# Recognition of leucyl/phenylalanyl-tRNA--protein transferase by a nanobody

The target is leucyl/phenylalanyl-tRNA--protein transferase from Bacteroidota.

Target sequence: MPYRLNPNTLDFPPVQYADEDGLLAVGGDLSEERIIKAYKNGIFPWYSDYSPILWWSPDPRFVILPNNFKFAKSLRPILRKQEFKVTFNKAFERVMQHCKMAYRPDQEGTWITSEMQQAFINLHYQGFAHSVEVWKNDKLVGGLYGEIVGTCFFGESMFALENNASKVGFVVLMKNLLANGFEMIDCQVFTEHLSRFGADMIPREEFIERLEKGKEKIFDKENFEKNFNDSAEFIL

Starting nanobody, numbered sequentially: QLQLVESGGGLVQAGGSMRLSCAASRNLGAYTMGWHRQAPGKQRELVAKILLSSTDYADSVKGRFTISRDNTKNTVYLQMNSLKVEDTAVYYCAADYEPWGESYWGQGTQVTVSS

In silico complex, binder last:
């Protein structure tokens, strides 16, 4: 049985208590303080509008380590043309809205509830959650968002309205993160999509050790934003 | 590679019951599993979905269909009771990790409800 969180405290059980699926706890709330505490301890929320709040810490954990990052050769001409402009933290709410609505073609509902959306918007204005925007002809055509703890980026969700838009955004982000000394990108659970970018499974214990070590550095948000670079010259 | 394989379809009389199974090639605990169906000449529609023990159903099947999963067998089930002719369709199993937009589909299994 997963632990039921007490909404009156911020406590999480130790991550070793997660079950074989990676489920650690149920309930609690989406307060900013609880979410920040969760990420700092290697725990993330993921649930649907028909389920309670679920908190996860999978073992093994799916991550991109700096030496393993790669992308398909077919993306290189697309990056070279620079038809997409990529920015950081310019339109978080719009990126979040698109990620929430990405699964609409033939039904209602989405994994991103209104409460989760508002919580992450609040975290963005606190400097904890960040967005990548992908533009073409001044239109937002892709993006992604995530959180930063020290030298770890927690990838959360992405969307693409045009072919390759989210992939371009992800590669540009990765190049900037690595150039700024980032040491781990959390991808949560296995997907074939992120496997193609070099994500691989590591033991949760190793993930936690890397996260704890990465906390020794403070993320310099202003410097990262100022120096964010999407030029083909830098990326390629 | 993640693969989904459906089984259990076939012919059944109206009012009868049938159970569909979907076997996954790996543990999908954090994925939303679901059943969709497509009747001839119609668009595919969601029938039921499950995340851990939490379930959601299309209005047309509430009270008649039950989705469940057995994580030890990496298998998702759709128990269909009180079947109607309009339930006739190809039923597809799906697995979604919605944060990254990752989706997998089975090849489908035919369910035919005769009057």
């Amino acid at each position: 049985m997963p632990y039921r969180l007490n909404p009156n405290t911020l406590d999480f059980p130790p991550v070793q208590y997660a079950d074989e699926d990676g489920l650690l706890a149920v309930g609690g709330d989406l307060s900013e303080e609880r979410i920040i505490k969760a990420y700092k301890n290697g725990i993330f929320p993921w649930y649907s509008d028909y389920s309670p709040i679920l908190w996860w810490s999978p073992d093994p954990r799916f991550v991109i380590l700096p030496n393993n990052f790669k992308f398909a050769k077919s993306l290189r001409p697309i990056l070279r043309k620079q038809e997409f402009k990529v920015t950081f933290n310019k339109a978080f709410e719009r990126v979040m809205q698109h990620c929430k609505m990405a699964y609409r073609p033939d039904q209602e509902g989405t994994w991103i509830t209104s409460e989760m959306q508002q919580a992450f918007i609040n975290l963005h204005y606190q400097g904890f959650a960040h967005s990548v925007e992908v533009w073409k002809n001044d239109k937002l055509v892709g993006g992604l968002y995530g959180e930063i703890v020290g030298t770890c980026f927690f990838g959360e969700s992405m969307f693409a309205l045009e072919n390759n838009a989210s992939k371009v955004g992800f590669v540009v982000l990765m190049k900037n993160l690595l150039a700024n000394g980032f040491e781990m990108i959390d991808c949560q659970v296995f997907t074939e999509h992120l496997s193609r970018f070099g994500a691989d499974m590591i033991p949760r214990e190793e993930f936690i050790e890397r996260l704890e070590k990465g906390k020794e550095k403070i993320f310099d948000k202003e410097n990262f934003e100022k120096n964010f670079n999407d030029s083909a010259e830098f990326i390629l | 590679q993640l693969q989904l394989v459906e089984s259990g379809g076939g012919l059944v009389q109206a009012g009868g019951s049938m159970r569909l199974s979907c076997a996954a090639s790996r543990n999908l605990g954090a994925y939303t599993m679901g059943w969709h169906r497509q009747a001839p000449g119609k668009q595919r529609e969601l029938v039921a979905k499950i995340l851990l023990s939490s379930t959601d159903y299309a209005d047309s099947v509430k009270g008649r269909f039950t989705i469940s999963r057995d994580n030890t067998k990496n298998t998702v089930y759709l128990q269909m009771n009180s079947l109607k002719v309009e339930d006739t369709a190809v039923y597809y199993c799906a697995a979604d990790y919605e944060p990254w937009g990752e989706s997998y589909w089975g090849q489908g299994t035919q369910v035919t409800v005769s009057s």

All structures here are models, and the effects on binding are computed estimates that no experiment has tested.

## The base of CDR3 and the edge of CDR2

With the nanobody mutations Ile50→Phe/Asp96→Phe/Tyr97→Ile, predicted affinity decreases sharply. Originally, Tyr97 in CDR3 rests against target Trp46 and Val189, while the binder's Ile50 only grazes the target and Asp96 has no stable partner there. The variant cannot be placed reliably on the target. Losing the tyrosine ring may matter, but its effect cannot be separated from that of the bulky new phenylalanines.

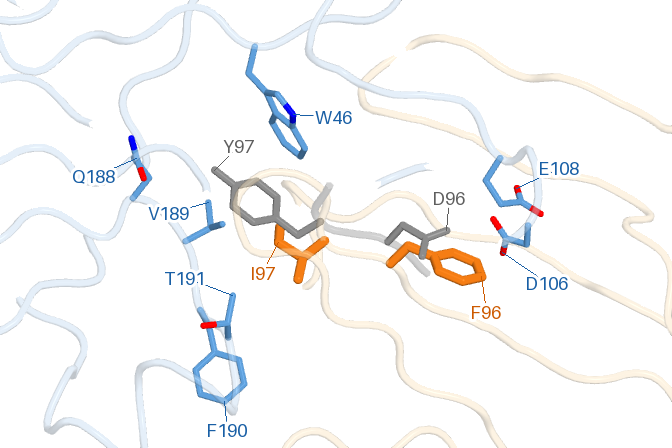
Tyr97→Ile and Asp96→Phe near target Trp46, Asp106 and Val189, with old side chains in gray, new ones in orange and target residues in blue. These views use one predicted model apiece and draw its polar contacts as dashes; the text follows the consensus of the predictions, so the two can differ.

Ser54→Thr, in CDR2, is expected to hurt binding. Either side chain lies against target Tyr50 and Ser51. However, binder Leu51 loses touch with target Tyr47 and Tyr50, while binder Glu102 gains a contact with target His193. The branch in threonine may disturb the packing of CDR2.

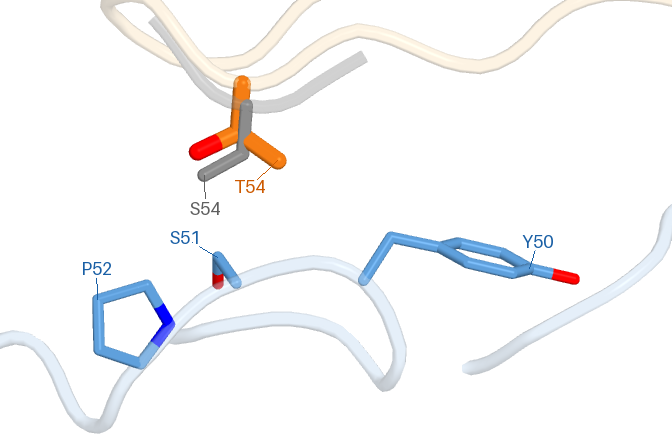
Ser54→Thr beside target Tyr50, Ser51 and Pro52.

Predicted affinity is much lower for Tyr97→Met, again made in the starting design. The ring that meets target Trp46 and Val189 gives way to a flexible chain, and no dependable binding geometry emerges. This single mutation suggests that hydrophobicity alone is insufficient here and that tyrosine's flat, rigid shape matters.

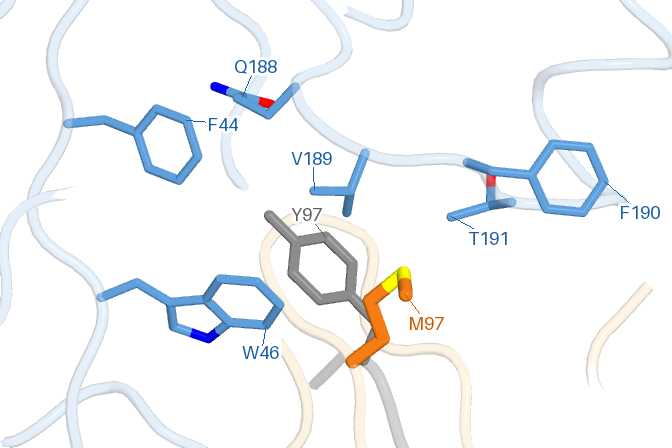
Tyr97→Met among target Phe44, Trp46, Gln188 and Val189.

## The tip of CDR3 and the flank of CDR1

Trp100→Ser leaves predicted affinity about the same. The binder's tryptophan sits among target residues Gly155 to Met158, Thr191 and Leu194, and forms hydrogen bonds with target Gln188 and the Cys187 backbone. Serine merely brushes target Val189 and Phe190.

The nanobody also shifts, and its Arg26 leaves target Phe190 to form salt bridges with target Glu20 and Asp21. These may offset the lost contacts, so the tie need not mean that tryptophan contributes nothing. Trp100 stays.

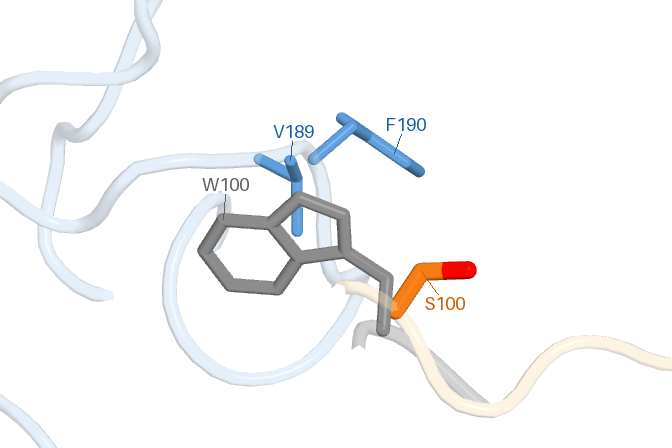
Trp100→Ser near target Val189 and Phe190, with the old binder superimposed on the new pose.

The CDR1 pair Arg26→Lys/Gly29→His greatly decreases predicted affinity. Beforehand, binder Arg26 lies against target Phe190, and binder Gly29 skims target Asp21 and Trp56. The variant's placement is too uncertain to assign new contacts. Histidine may crowd a spot suited to glycine, although either mutation could be responsible.

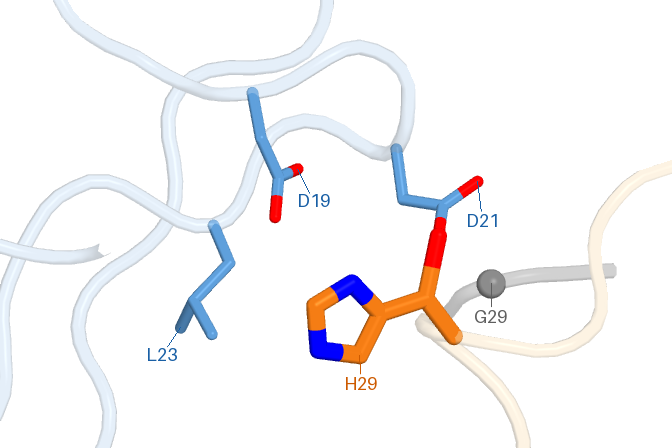
Gly29→His near target Asp19, Asp21 and Leu23.

## Around target Asp106, Tyr50 and Trp46

Asp96→His increases predicted affinity and gives the best design so far. Aspartate has no persistent target contact, whereas histidine lightly touches target Asp106. Elsewhere, binder Leu52 parts from target Trp56, and binder Glu98 loses its hydrogen bond to the backbone of target Trp111. The contacts do not explain the gain, though removing a negative charge near a target carboxylate may relieve repulsion.

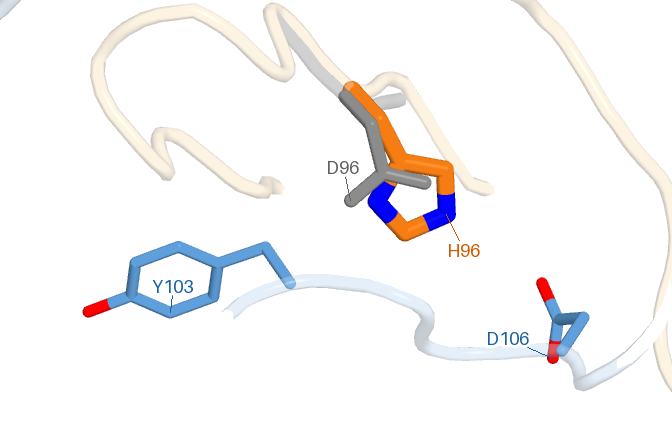
Asp96→His beside target Tyr103 and Asp106.

Added to that design, Ser54→Phe is expected to help binding and is retained. Phenylalanine keeps serine's contacts with target Tyr50 and Ser51 and also reaches target Pro52. Nearby, binder Leu52 now meets target Asp21 and Trp56. Aromatic rings stack well on proline, which may explain why phenylalanine helps where the short, branched threonine does not.

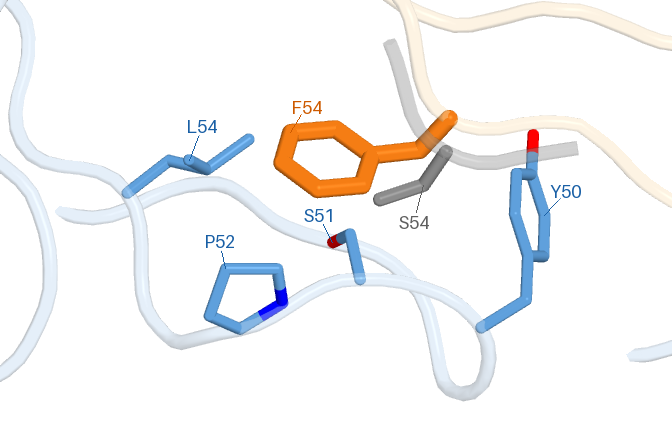
Ser54→Phe with target Tyr50, Ser51, Pro52 and Leu54.

For Thr32→Val/Asp56→Tyr/Glu98→Pro, one mutation in each CDR, predicted affinity is higher, and all three carry forward. Valine settles against target Trp46, which threonine only grazes. Tyrosine replaces a carboxylate with a ring against target Tyr50. Proline keeps glutamate's contact with target Trp111 and exchanges target Gln107 for Trp46. Less polar side chains plausibly suit this aromatic surface, but the gain belongs to the set as a whole.

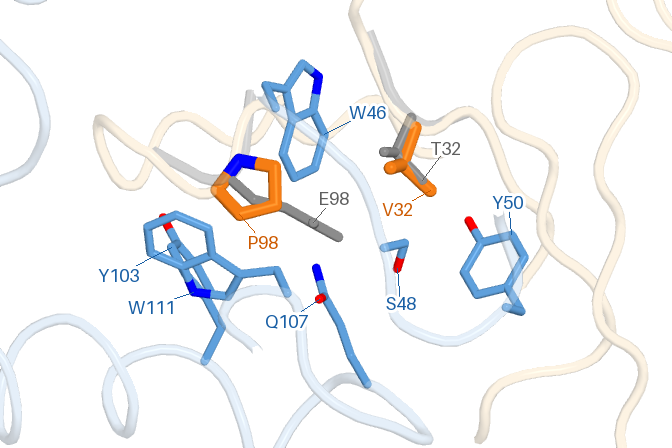
Glu98→Pro and Thr32→Val around target Trp46, Tyr50, Gln107 and Trp111.

## Along target Phe190 to His193

Arg26→Gln makes little difference to predicted affinity and is not adopted. Both side chains lie against target Phe190, suggesting that this contact does not require a positive charge. Binder Tyr97 loses contact with target Gln188, and binder Glu102 loses a hydrogen bond to the target His193 backbone, at no evident net cost.

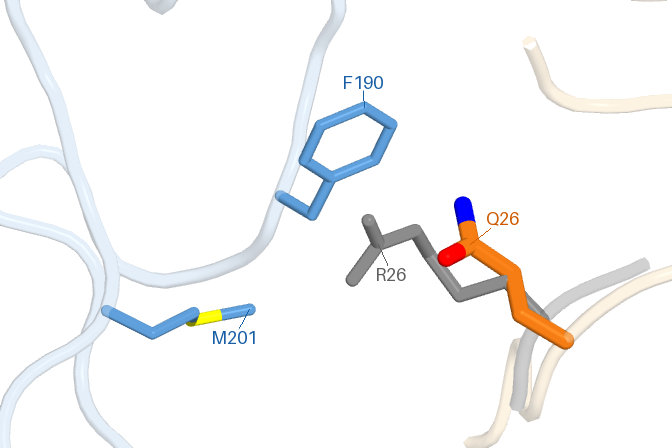
Arg26→Gln near target Phe190 and Met201.

Val32→Asp/Ser103→Tyr/Tyr104→Asp is expected to hurt binding severely. At position 32, packing against target Trp46 gives way to hydrogen bonds with target Ser48 and Tyr50. The new tyrosine reaches target Pro105, where serine has no lasting contact. Binder Asp104, however, keeps neither the old tyrosine's packing against target Glu192 nor its hydrogen bond to that residue's backbone.

Binder Leu2, Ala30 and Tyr31 also lose hydrogen bonds to the target. The new contacts probably cannot repay these losses and the cost of stripping water from a carboxylate, although the individual effects are unresolved.

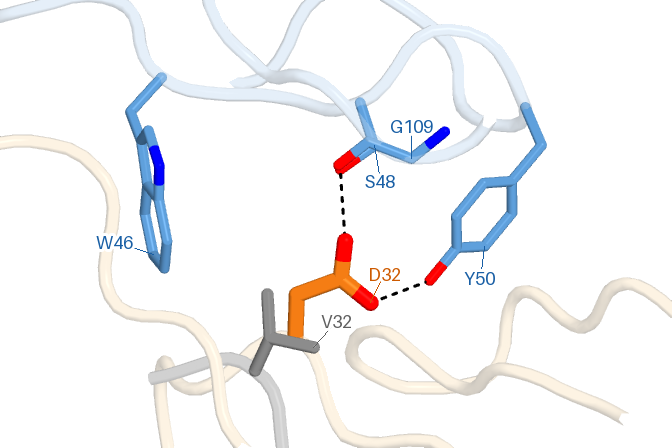
Val32→Asp among target Trp46, Ser48 and Tyr50.

With Glu102→Lys in CDR3, predicted affinity is far lower than in the best design so far. The binder's glutamate lies near target Glu192, so reversing its charge might look favorable. Yet it also rests on target Thr191 and forms hydrogen bonds with the backbone of target Glu192 and His193. Lysine cannot accept such bonds through its side chain and simply leans on target His193. Backbone recognition appears to outweigh the nearby like charge.

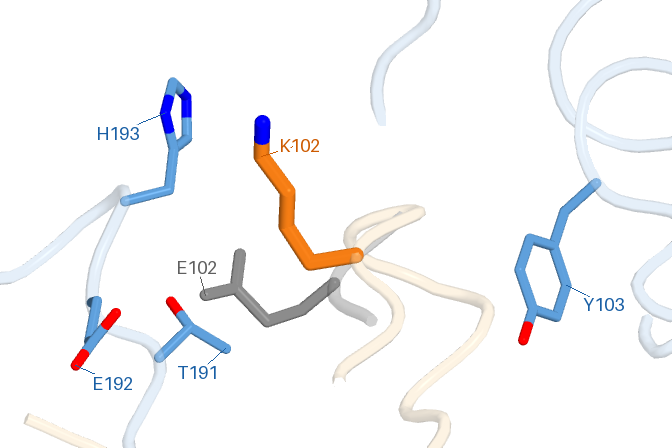
Glu102→Lys beside target Thr191, Glu192 and His193.

## The surface around target Trp56

Predicted affinity increases with Leu52→Gly/Thr55→Ala, and both CDR2 mutations are kept. Leucine contacts target Asp21, Leu23, Leu54 and Trp56, a patch that glycine hardly reaches. Binder position 55 only skims target Tyr50 in either form. Meanwhile, binder Leu51 and Phe54 leave target Tyr50 and gain target Tyr47 and Leu54, respectively. Smaller residues may let the loop settle more favorably, though neither mutation is tested alone.

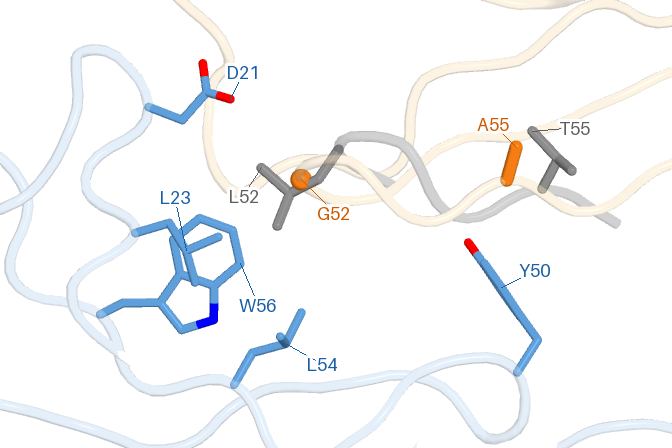
Leu52→Gly and Thr55→Ala with target Asp21, Leu23, Tyr50, Leu54 and Trp56.

Ala30→Phe/Pro98→Glu brings a large decrease in predicted affinity. Phenylalanine preserves alanine's contacts and adds packing against target Phe44, Trp46 and Val189. Glutamate loses proline's contact with target Tyr103 but forms a hydrogen bond to the target Trp111 backbone. Binder Leu2 and Tyr31 lose packing against target Phe190 and Val189, respectively. These exchanges do not readily explain so large a drop; crowding by the ring or the loss of proline's rigidity may contribute.

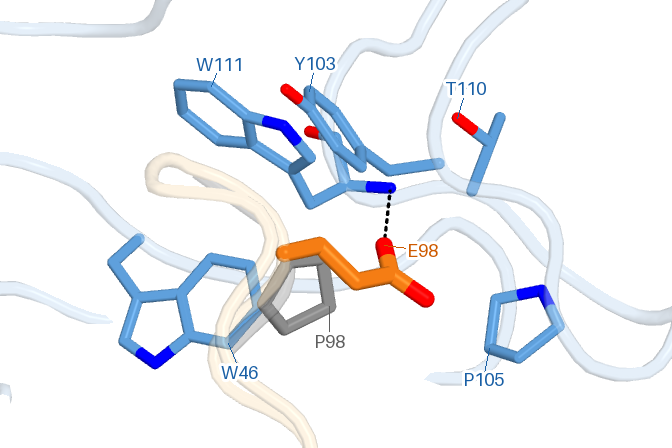
Pro98→Glu near target Trp46, Tyr103 and Trp111.

Predicted affinity is essentially unchanged by Ala30→Pro, so alanine stays. Proline preserves the backbone hydrogen bond to target Trp46 and the contact with target Trp56, and also reaches target Val189. This CDR1 site seems to accept either compact residue.

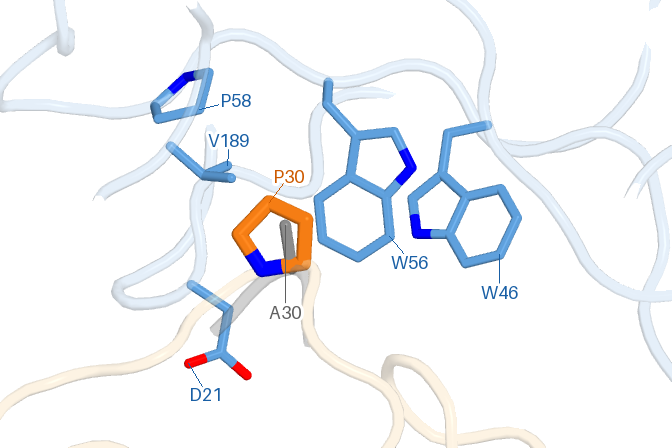
Ala30→Pro among target Trp46, Trp56 and Val189.

## The interface as a whole

The best design overall carries Thr32→Val/Leu52→Gly/Ser54→Phe/Thr55→Ala/Asp56→Tyr/Asp96→His/Glu98→Pro. Its predicted affinity is much higher than that of the starting nanobody, and its interface is modeled with confidence.

Final sequence: QLQLVESGGGLVQAGGSMRLSCAASRNLGAYVMGWHRQAPGKQRELVAKILGSFAYYADSVKGRFTISRDNTKNTVYLQMNSLKVEDTAVYYCAAHYPPWGESYWGQGTQVTVSS

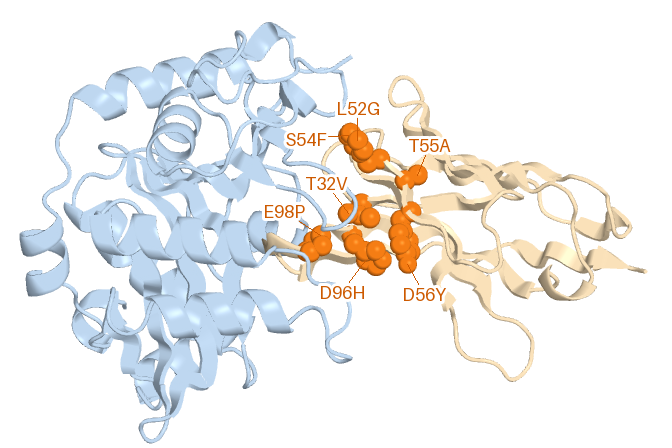
The final complex, with the target in pale blue, the binder in pale orange and side chains that differ from the start as orange spheres.

The predictions favor a binder that covers the surface around target Trp46 and Trp111 with rings and compact nonpolar side chains. On the nanobody, that means tyrosine at 97, alanine or proline at 30, and Val32, Pro98 and the unvaried Pro99. In CDR2 they favor phenylalanine at 54 against target Pro52, together with binder Tyr56 and small residues at 52 and 55. Support for the choices at 32, 52, 55, 56 and 98 comes only from combined mutations. At 96, histidine is preferred to aspartate.

Along the target backbone at Glu192, the predictions favor keeping the hydrogen-bond partners, binder Glu102 and probably Tyr104. Binder Trp100 makes extensive contacts, although serine does about as well in a shifted pose. The models disfavor methionine at 97, lysine at 102 and threonine at 54. Less certainly, because these come only in combinations, they also argue against aspartate at 32 or 104 and bulky rings at 29 or 30.